# Reading a nanobody interface on a SnoaL-like protein

The surface this nanobody covers is mostly helical, with adjoining loops, and mixes hydrophobic, polar and acidic side chains. It belongs to a SnoaL-like domain-containing protein from Lentilactobacillus, shown here as what may be a single domain. All structures and outcomes below come from a structural model, so they are plausible predictions that no experiment has checked.

Target sequence: MSEKEQTINQYFQLSDQASKSQAALHSIIELFADDAEIFGATGETCAGTKAITNFFTDFFNRNVKLKHLCHVFMADNHYKAEWAVSGQKKTGDLFALHGYDTYEFDSTNHIKYLKVTIAN

Starting nanobody: QVQLQESGGGLEQPGGSLRLSCATSGVSSRRLIMGWYRQAPGKQRELVATFGSRLGADYADFVEGRFTISRDNAKNTVYLQMNGLRPEDTAVYYCHAALWDAATNEELHYWGQGTQVTVSS

Predicted starting complex, target first:
Amino acid sequence: MSEKEQTINQYFQLSDQASKSQAALHSIIELFADDAEIFGATGETCAGTKAITNFFTDFFNRNVKLKHLCHVFMADNHYKAEWAVSGQKKTGDLFALHGYDTYEFDSTNHIKYLKVTIAN
Amino acid sequence: QVQLQESGGGLEQPGGSLRLSCATSGVSSRRLIMGWYRQAPGKQRELVATFGSRLGADYADFVEGRFTISRDNAKNTVYLQMNGLRPEDTAVYYCHAALWDAATNEELHYWGQGTQVTVSS
């Protein structure tokens, strides 16, 4: 398993813990480069450490339970993940989603680019 | 191995100030969530403040703006500046650190030995 695949697997493991562990929240943010960009599924765009921190802090405040399955693969010269998640929002509402991520990494194995797409 | 060493406690008058220090070793302080907890006699240990390099500072409601947590990265030291001290602030103050361990998929916790703060009544 490559170092980049390990990082993506850690991202999903941390995503399942970050709503209930500040250390997990801190760690998932640390996976990203200081100048990273995230393109979220709802059209949200984040660039740089402050925006990424706010994005994840807000996300895990709104989504209090999450459980992911993921499959990491290579396509079009990028690392990608197909994922499925079940979750519960802070309002109590349950949901399930299926989607795909596209990743790029910097030379220090930090995520520099993440694009999230919801599948139908 | 993560180790935490507190200092700076003591006796003070109401309205006075103290600055607590917590030196860390064994891991980069950037990776830690640092915090201060306190425990008065007969009471449960309670959170005072936390600091993470990405998450910033957060404070318990009872602090009411009187305390400030900060970090000196060059010294691997976290500070708690305590102003407007009150007799109810009398407690042993513990430095705390939390770290996510990816290998075991668990949150790890480290505690200092504590430093006494006493505010005369």
């Amino acid at each position: 398993m490559s170092e980049k695949e390990q990082t993506i697997n850690q991202y999903f493991q941390l995503s399942d813990q970050a709503s209930k562990s500040q250390a997990a929240l801190h760690s998932i943010i640390e996976l990203f480069a200081d100048d990273a960009e995230i393109f979220g599924a709802t059209g949200e765009t984040c660039a740089g450490t402050k925006a990424i921190t706010n994005f994840f802090t807000d996300f895990f405040n709104r989504n209090v339970k999450l459980k992911h399955l993921c499959h990491v693969f290579m396509a079009d010269n990028h690392y990608k993940a197909e994922w499925a998640v079940s979750g519960q929002k802070k309002t109590g509402d349950l949901f399930a989603l299926h989607g795909y991520d596209t990743y790029e990494f910097d030379s220090t194995n930090h995520i520099k680019y993440l694009k999230v797409t919801i599948a139908n | 191995q993560v180790q935490l060493q507190e200092s700076g406690g003591g006796l003070e008058q109401p309205g006075g100030s103290l600055r607590l220090s917590c030196a860390t070793s064994g891991v980069s302080s950037r990776r830690l969530i640092m915090g201060w907890y306190r425990q008065a006699p007969g009471k449960q240990r309670e959170l005072v403040a936390t600091f993470g390099s990405r998450l910033g500072a957060d404070y318990a409601d009872f602090v009411e703006g009187r305390f400030t947590i900060s970090r000196d990265n060059a010294k691997n030291t976290v500070y708690l500046q305590m102003n407007g001290l009150r007799p109810e602030d009398t407690a042993v103050y513990y430095c705390h650190a939390a770290l996510w361990d990816a290998a075991t998929n668990e949150e790890l916790h480290y505690w200092g030995q504590g430093t006494q703060v006493t505010v005369s009544s």

Numbering is sequential along each chain and follows no antibody scheme. Every edit is to the nanobody, whose binding loops are CDR1, CDR2 and CDR3. Each candidate is compared with the template, the best design so far.

## A to L at position 102

What does a larger hydrophobic side chain do at this CDR3 position?

Prediction: The candidate outperforms the starting design in silico and becomes the template. Alanine only grazes target Q10, whereas leucine packs against target Q10 and L14, and its backbone hydrogen-bonds to target Q13. Covering the hydrophobic L14 probably helps, even though nanobody I33 loses its contact with target Q22.

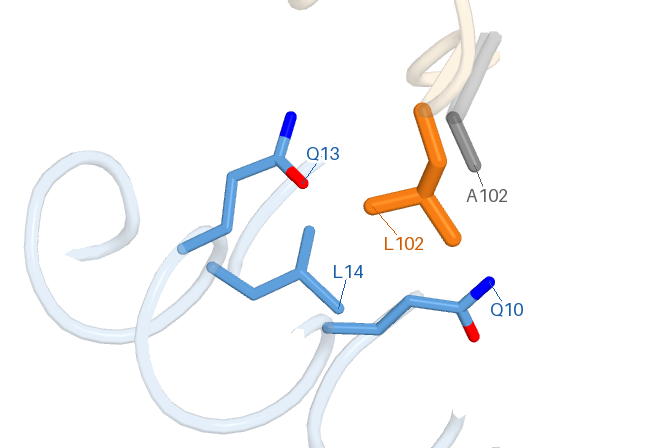
A to L at position 102 beside target Q10, Q13 and L14, with the old side chain in gray, the new one in orange and target residues in blue. Dashes in these pictures mark polar contacts in a single prediction; a bond that most other predictions lack is treated as absent in the text.

## W to F at position 100

How does a smaller aromatic ring fare in CDR3?

Prediction: It outperforms the template in silico, and the edit is kept. Both rings pack against target L14, Q17, S21, A23 and A24, while nanobody I33 regains target Q22. Phenylalanine may fit this shared patch more comfortably, though the contacts alone do not establish why.

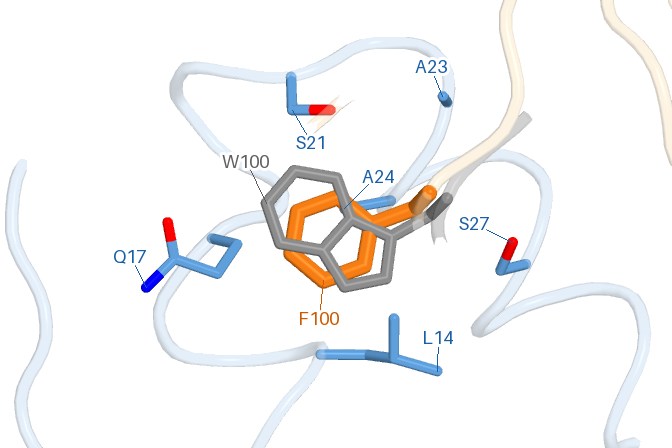
W to F at position 100 with target L14, Q17, S21, A23 and A24.

## L to F at position 99 and L to P at position 102

What happens when CDR3 takes both an aromatic ring and a rigid proline?

Prediction: The pair underperforms in silico and is dropped. F99 skims target A23 and S27, adding little to leucine's faint contact. P102 still packs on target Q10 and L14, but both it and nanobody N105 lose their hydrogen bonds to target Q13. Proline may reshape the loop, although neither edit is tested alone.

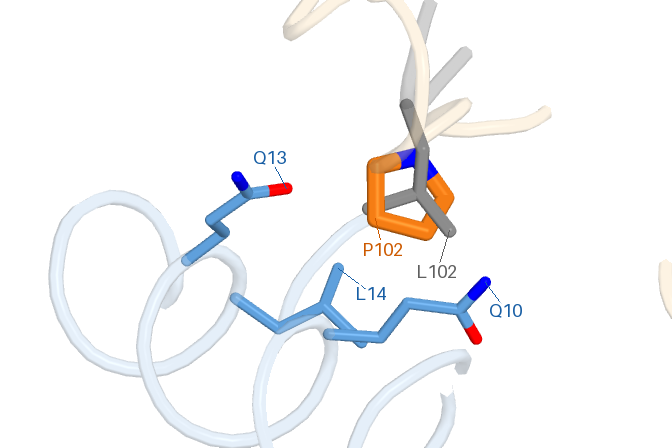
L to P at position 102 with target Q10, Q13 and L14.

## R to K at position 54

Does it matter which positive side chain occupies this CDR2 position?

Prediction: The candidate ties in silico, so arginine stays. Arginine forms salt bridges with target E30 and D34. Lysine keeps the D34 bridge, the hydrogen bond to the target F32 backbone, and packing on target I29, E30 and T49. It gives up the E30 bridge and bonds to target H26 and T49, while its backbone gains a bond to target T53. Either positive side chain appears to suit this acidic patch.

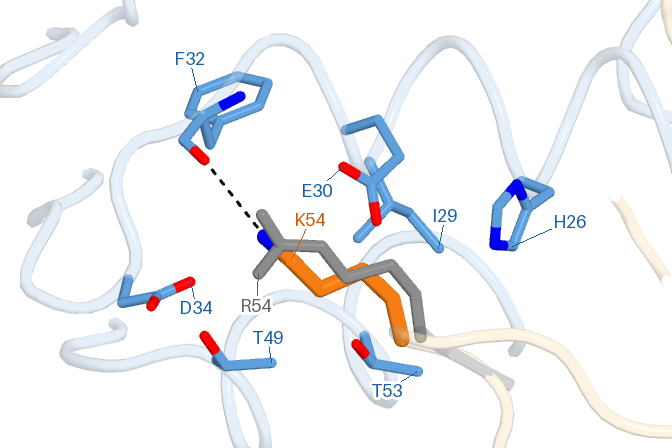
R to K at position 54 with target I29, E30, F32, D34 and T49.

## R to Y at position 54 and F to N at position 100

How does the design respond to an aromatic residue in CDR2 and a small amide in CDR3?

Prediction: It underperforms by a wide margin in silico, and the template stands. Y54 hydrogen-bonds to target E30 but cannot form salt bridges. N100 bonds to target Q17 yet no longer covers target S21 and A24. Nanobody S53 also loses its bonds to target H26 and E30, and new CDR1 contacts evidently do not compensate. Either edit could be responsible, or both.

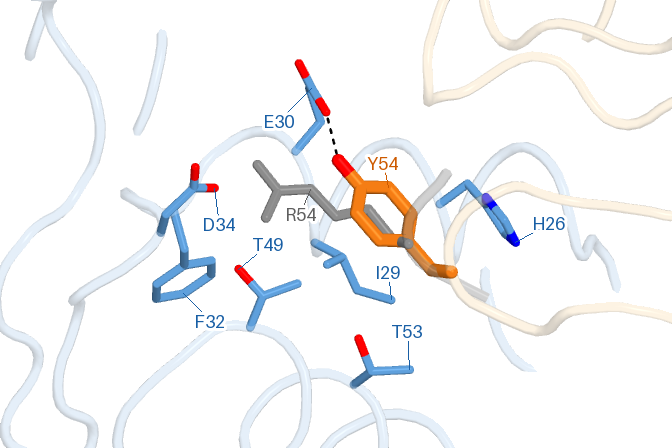
R to Y at position 54 with target H26, I29, E30, D34 and T49.

## L to N at position 55 and L to T at position 102

What follows when two leucines become smaller and polar?

Prediction: In silico, the candidate underperforms badly and is set aside. L55 in CDR2 packs on target L25 and H26, whereas asparagine finds no lasting contact. T102 keeps target L14 but loses Q10 and the backbone bond to Q13. Nanobody S53 again loses its bonds. Reduced hydrophobic packing is a likely cause, though its share at each site is unknown.

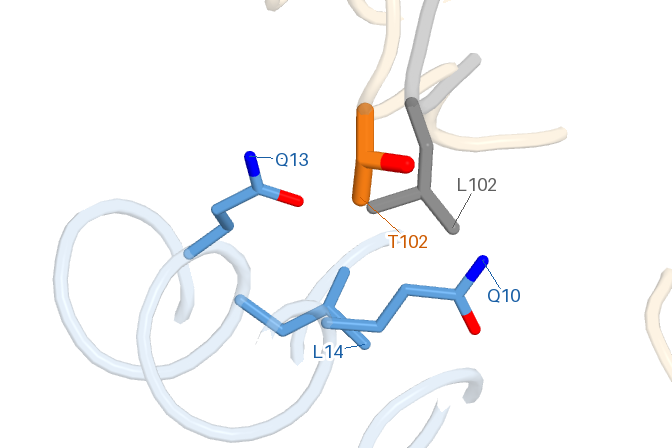
L to T at position 102 with target Q10, Q13 and L14.

## I to H at position 33 and L to M at position 102

What comes of a polar ring in CDR1 together with a flexible hydrophobic chain in CDR3?

Prediction: This combination heavily underperforms in silico and is not kept. I33 packs against target Q22, A23 and H26, but histidine retains only Q22, and neighboring CDR2 loses hydrogen bonds. M102 preserves leucine's contacts. Suspicion therefore falls on position 33, without proof.

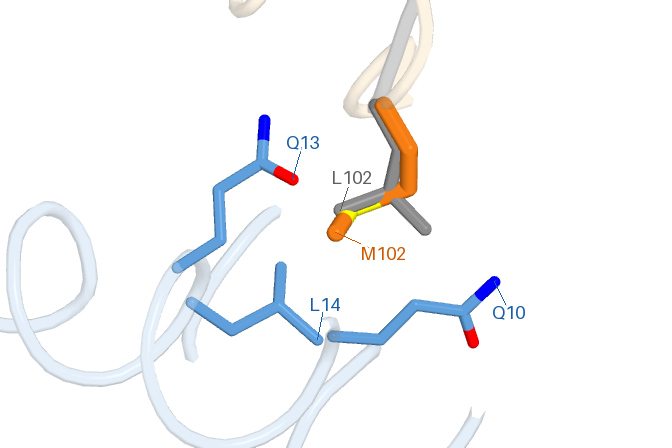
L to M at position 102 with target Q10, Q13 and L14.

## L to R at position 99

What does a positive charge do at this CDR3 position?

Prediction: The candidate performs on a par with the template in silico, and leucine remains. Both side chains merely brush target A23, which suggests that the interface asks little of this position.

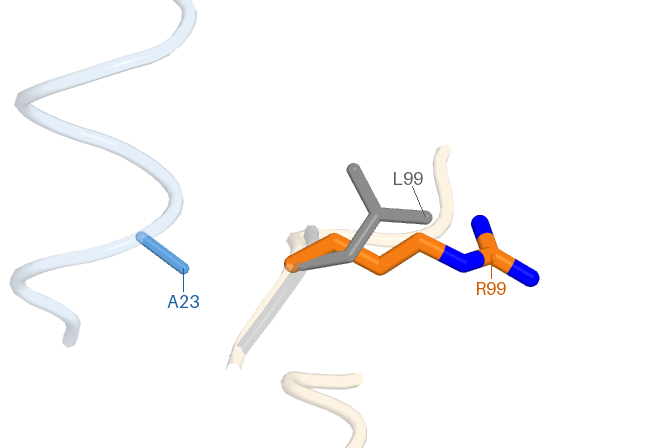
L to R at position 99 with target A23.

## R to Q at position 54

Can a neutral amide stand in for arginine?

Prediction: Glutamine underperforms in silico and is discarded. It packs on target I29, E30 and T49 and hydrogen-bonds to E30, but loses the salt bridges and the bond to the target F32 backbone. Since lysine holds level, positive charge with enough reach for target D34 seems to be what counts.

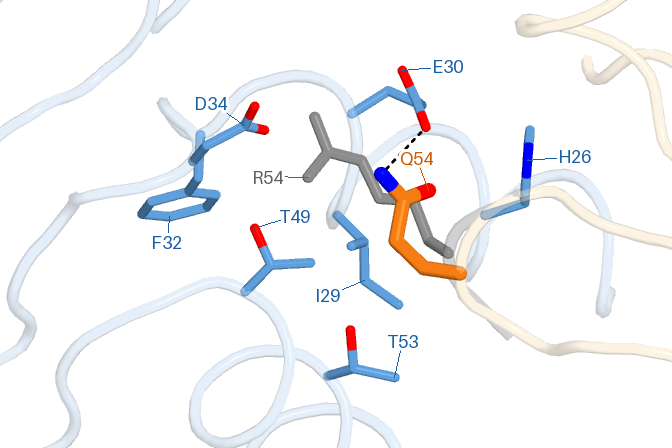
R to Q at position 54 with target I29, E30, D34 and T49.

## R to N at position 31

What is the effect of removing this CDR1 charge?

Prediction: Little changes in silico, and the template is retained. Arginine only grazes target H26, and asparagine grazes H26 and E30. This arginine has no salt bridge to lose, which may explain the indifference.

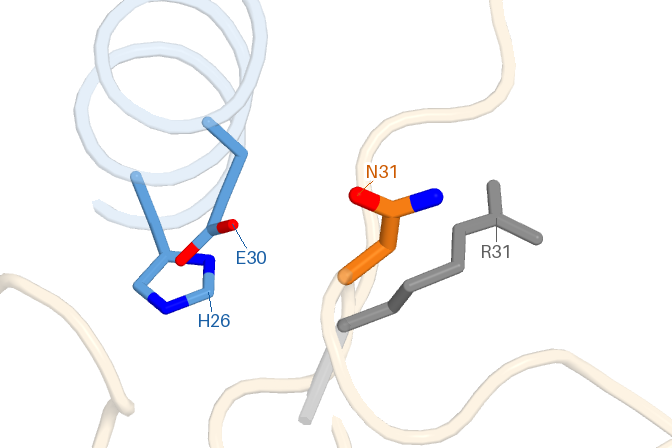
R to N at position 31 with target H26 and E30.

## N to K at position 105

How does a long, charged side chain compare with a short amide in CDR3?

Prediction: The candidate underperforms in silico, so asparagine stays. N105 hydrogen-bonds to target Q13 and packs on Q17, whereas lysine keeps just a faint touch on Q17. The backbone bond from nanobody L102 to target Q13 goes too, suggesting that asparagine helps hold this stretch of loop in place.

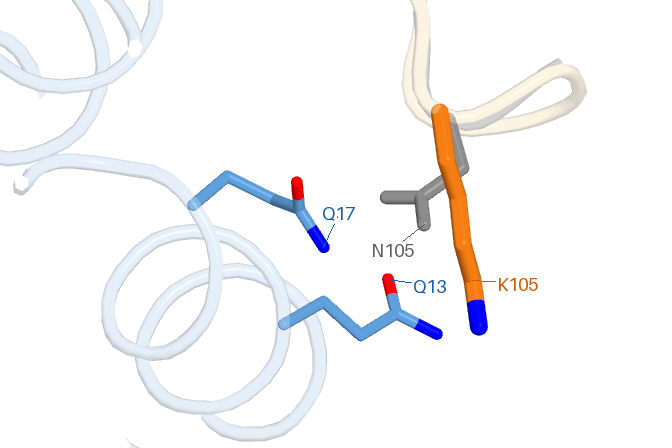
N to K at position 105 with target Q13 and Q17.

## L to M at position 32 and G to A at position 52

What do a hydrophobic swap in CDR1 and an added methyl group in CDR2 do together?

Prediction: The pair outperforms the template in silico, and both edits are carried forward. M32, like leucine, only skims target H26. A52 packs against that histidine, which glycine scarcely reaches. This closer fit is a plausible explanation, but no candidate separates the two edits.

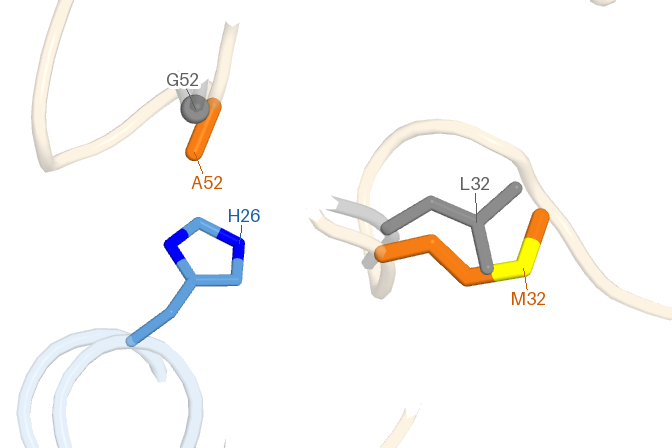
G to A at position 52 and L to M at position 32 with target H26.

## L to K at position 55

How does lysine fare in place of this CDR2 leucine?

Prediction: It underperforms severely in silico and is dropped. Packing on target L25 and H26 disappears, and the nanobody shifts on the target. Nanobody A52 and R54 stop packing on target H26, while nanobody R30 reaches target D34. As with asparagine, the polar replacement makes no stable contact, so this site appears to need hydrophobic packing.

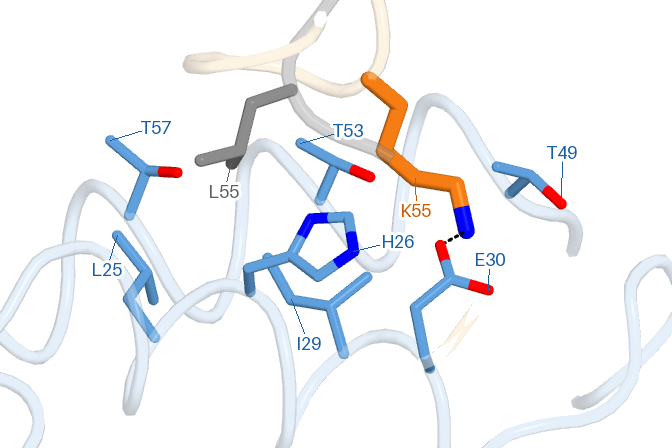
L to K at position 55 with target L25, H26, I29 and E30.

## L to K at position 102

What does the same substitution do in CDR3?

Prediction: In silico the candidate underperforms, leaving the template unchanged. Lysine keeps packing on target Q10 and L14 and the backbone bond to Q13, and even adds a hydrogen bond to Q10. However, packing on Q13 is lost, nanobody F100 leaves target S21, and nanobody E107 loses its bond to the target A23 backbone. The new bond apparently does not repay a looser loop.

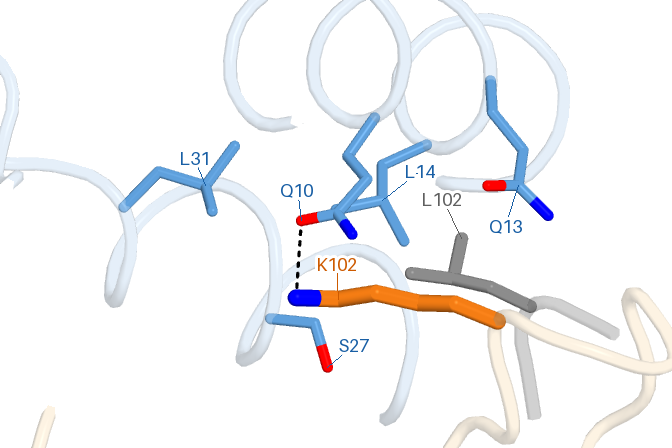
L to K at position 102 with target Q10, Q13 and L14.

## R to K at positions 31 and 54

What happens when two arginines become lysines?

Prediction: The candidate matches the template in silico and is not adopted. Position 31 still only brushes target H26. K54 loses the target E30 bridge and T49 hydrogen bond but keeps its packing and the D34 bridge, consistent with the earlier lysine result.

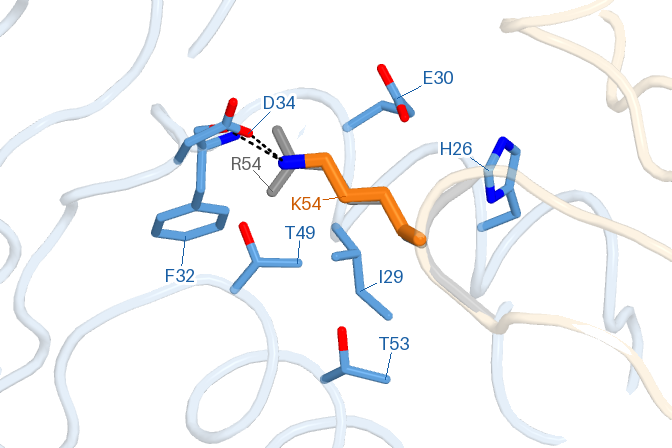
R to K at position 54 with target H26, I29, E30, D34 and T49.

## I to R at position 33

What does a long, charged side chain do at this CDR1 position?

Prediction: Arginine underperforms by a large margin in silico, and isoleucine stays. It packs on target Q22 and H26 but loses A23. Nanobody A52 and R54 also lose their packing on target H26, and nanobody S53 its bond to target E30. Histidine loses A23 as well, so a compact hydrophobic side chain probably helps seat the neighboring CDR2.

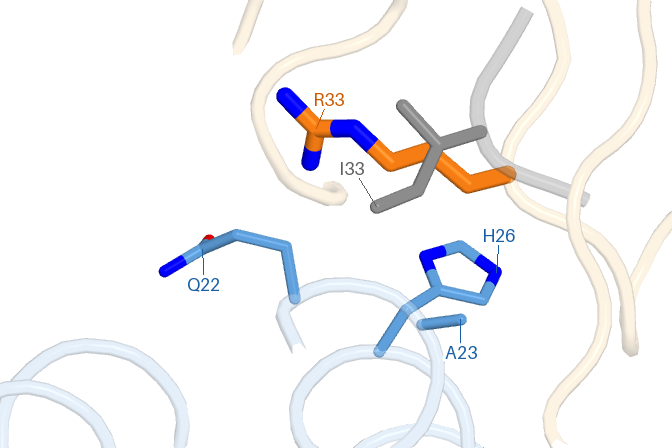
I to R at position 33 with target Q22, A23 and H26.

## E to P at position 107

How does proline compare with glutamate in CDR3?

Prediction: The edit underperforms in silico and is left out. Glutamate hydrogen-bonds to target S21 and the A23 backbone and packs on A23. Proline's side chain cannot hydrogen-bond and only grazes S21. The missing bonds probably matter, though a stiffer backbone could contribute.

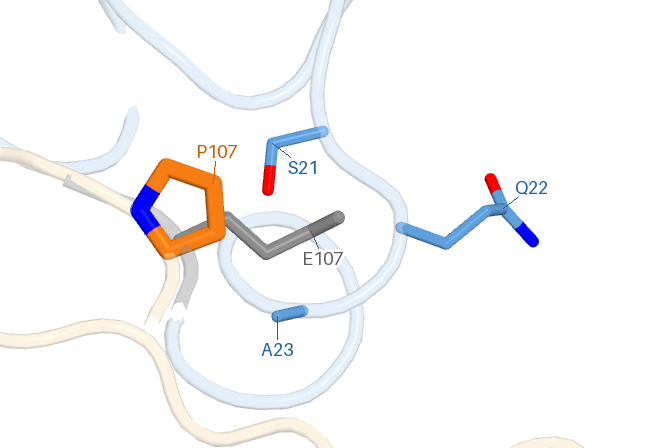
E to P at position 107 with target S21, Q22 and A23.

## R to K at position 54 and D to K at position 58

What results from pairing lysine at 54 with a charge reversal further along CDR2?

Prediction: The two designs come out about even in silico, and the template holds. K54 again keeps the salt bridge to target D34, this time without the bond to the target F32 backbone. D58 has no lasting contact and K58 just skims target Q22, so that position seems peripheral.

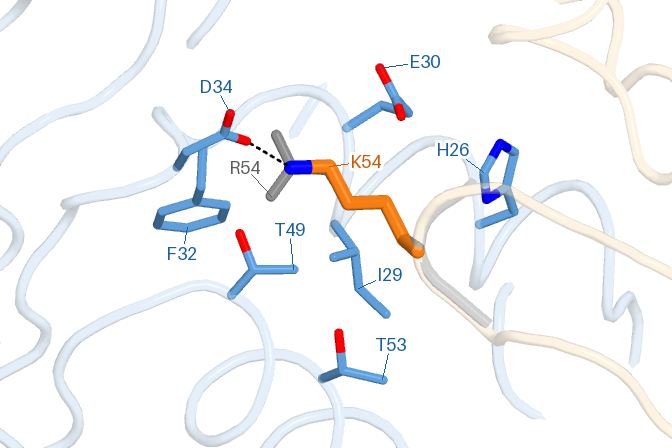
R to K at position 54 with target H26, I29, E30, D34 and T49.

## What this target wants from a binder

The best design carries L to M at position 32, G to A at position 52, W to F at position 100 and A to L at position 102. It far outperforms the starting nanobody in silico, with a confidently predicted interface.

Final nanobody: QVQLQESGGGLEQPGGSLRLSCATSGVSSRRMIMGWYRQAPGKQRELVATFASRLGADYADFVEGRFTISRDNAKNTVYLQMNGLRPEDTAVYYCHAALFDLATNEELHYWGQGTQVTVSS

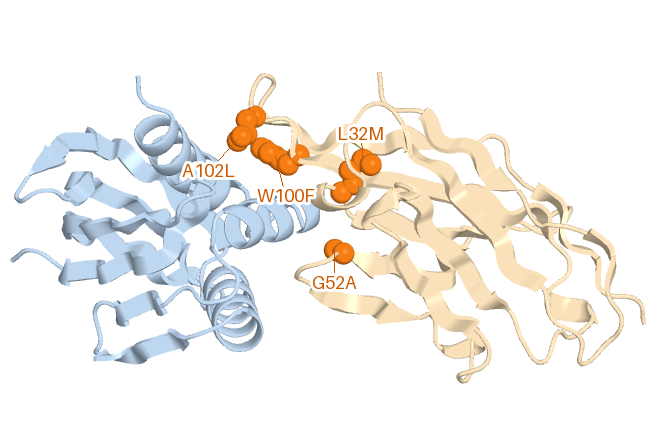
The whole final complex, with the target in pale blue, the nanobody in pale orange and side chains that differ from the start as orange spheres.

The predictions favor hydrophobic packing in two regions. Nanobody F100 and L102 cover target L14 and its surroundings. Nanobody I33 and L55 gather around target H26, joined by A52, whose benefit is seen only together with M32.

They also favor well-placed polar partners. Nanobody position 54 needs a long, positive side chain, arginine or lysine, that reaches target D34. Nanobody N105 bonds to target Q13, and nanobody E107 to target S21 and the A23 backbone. Nanobody R30 and S53 engage target E30, although neither is tested by an edit.

Nanobody positions 31, 58 and 99 appear more tolerant. The predictions argue against a positive charge at 33, 55, 102 or 105, a neutral side chain at 54, and proline at 107.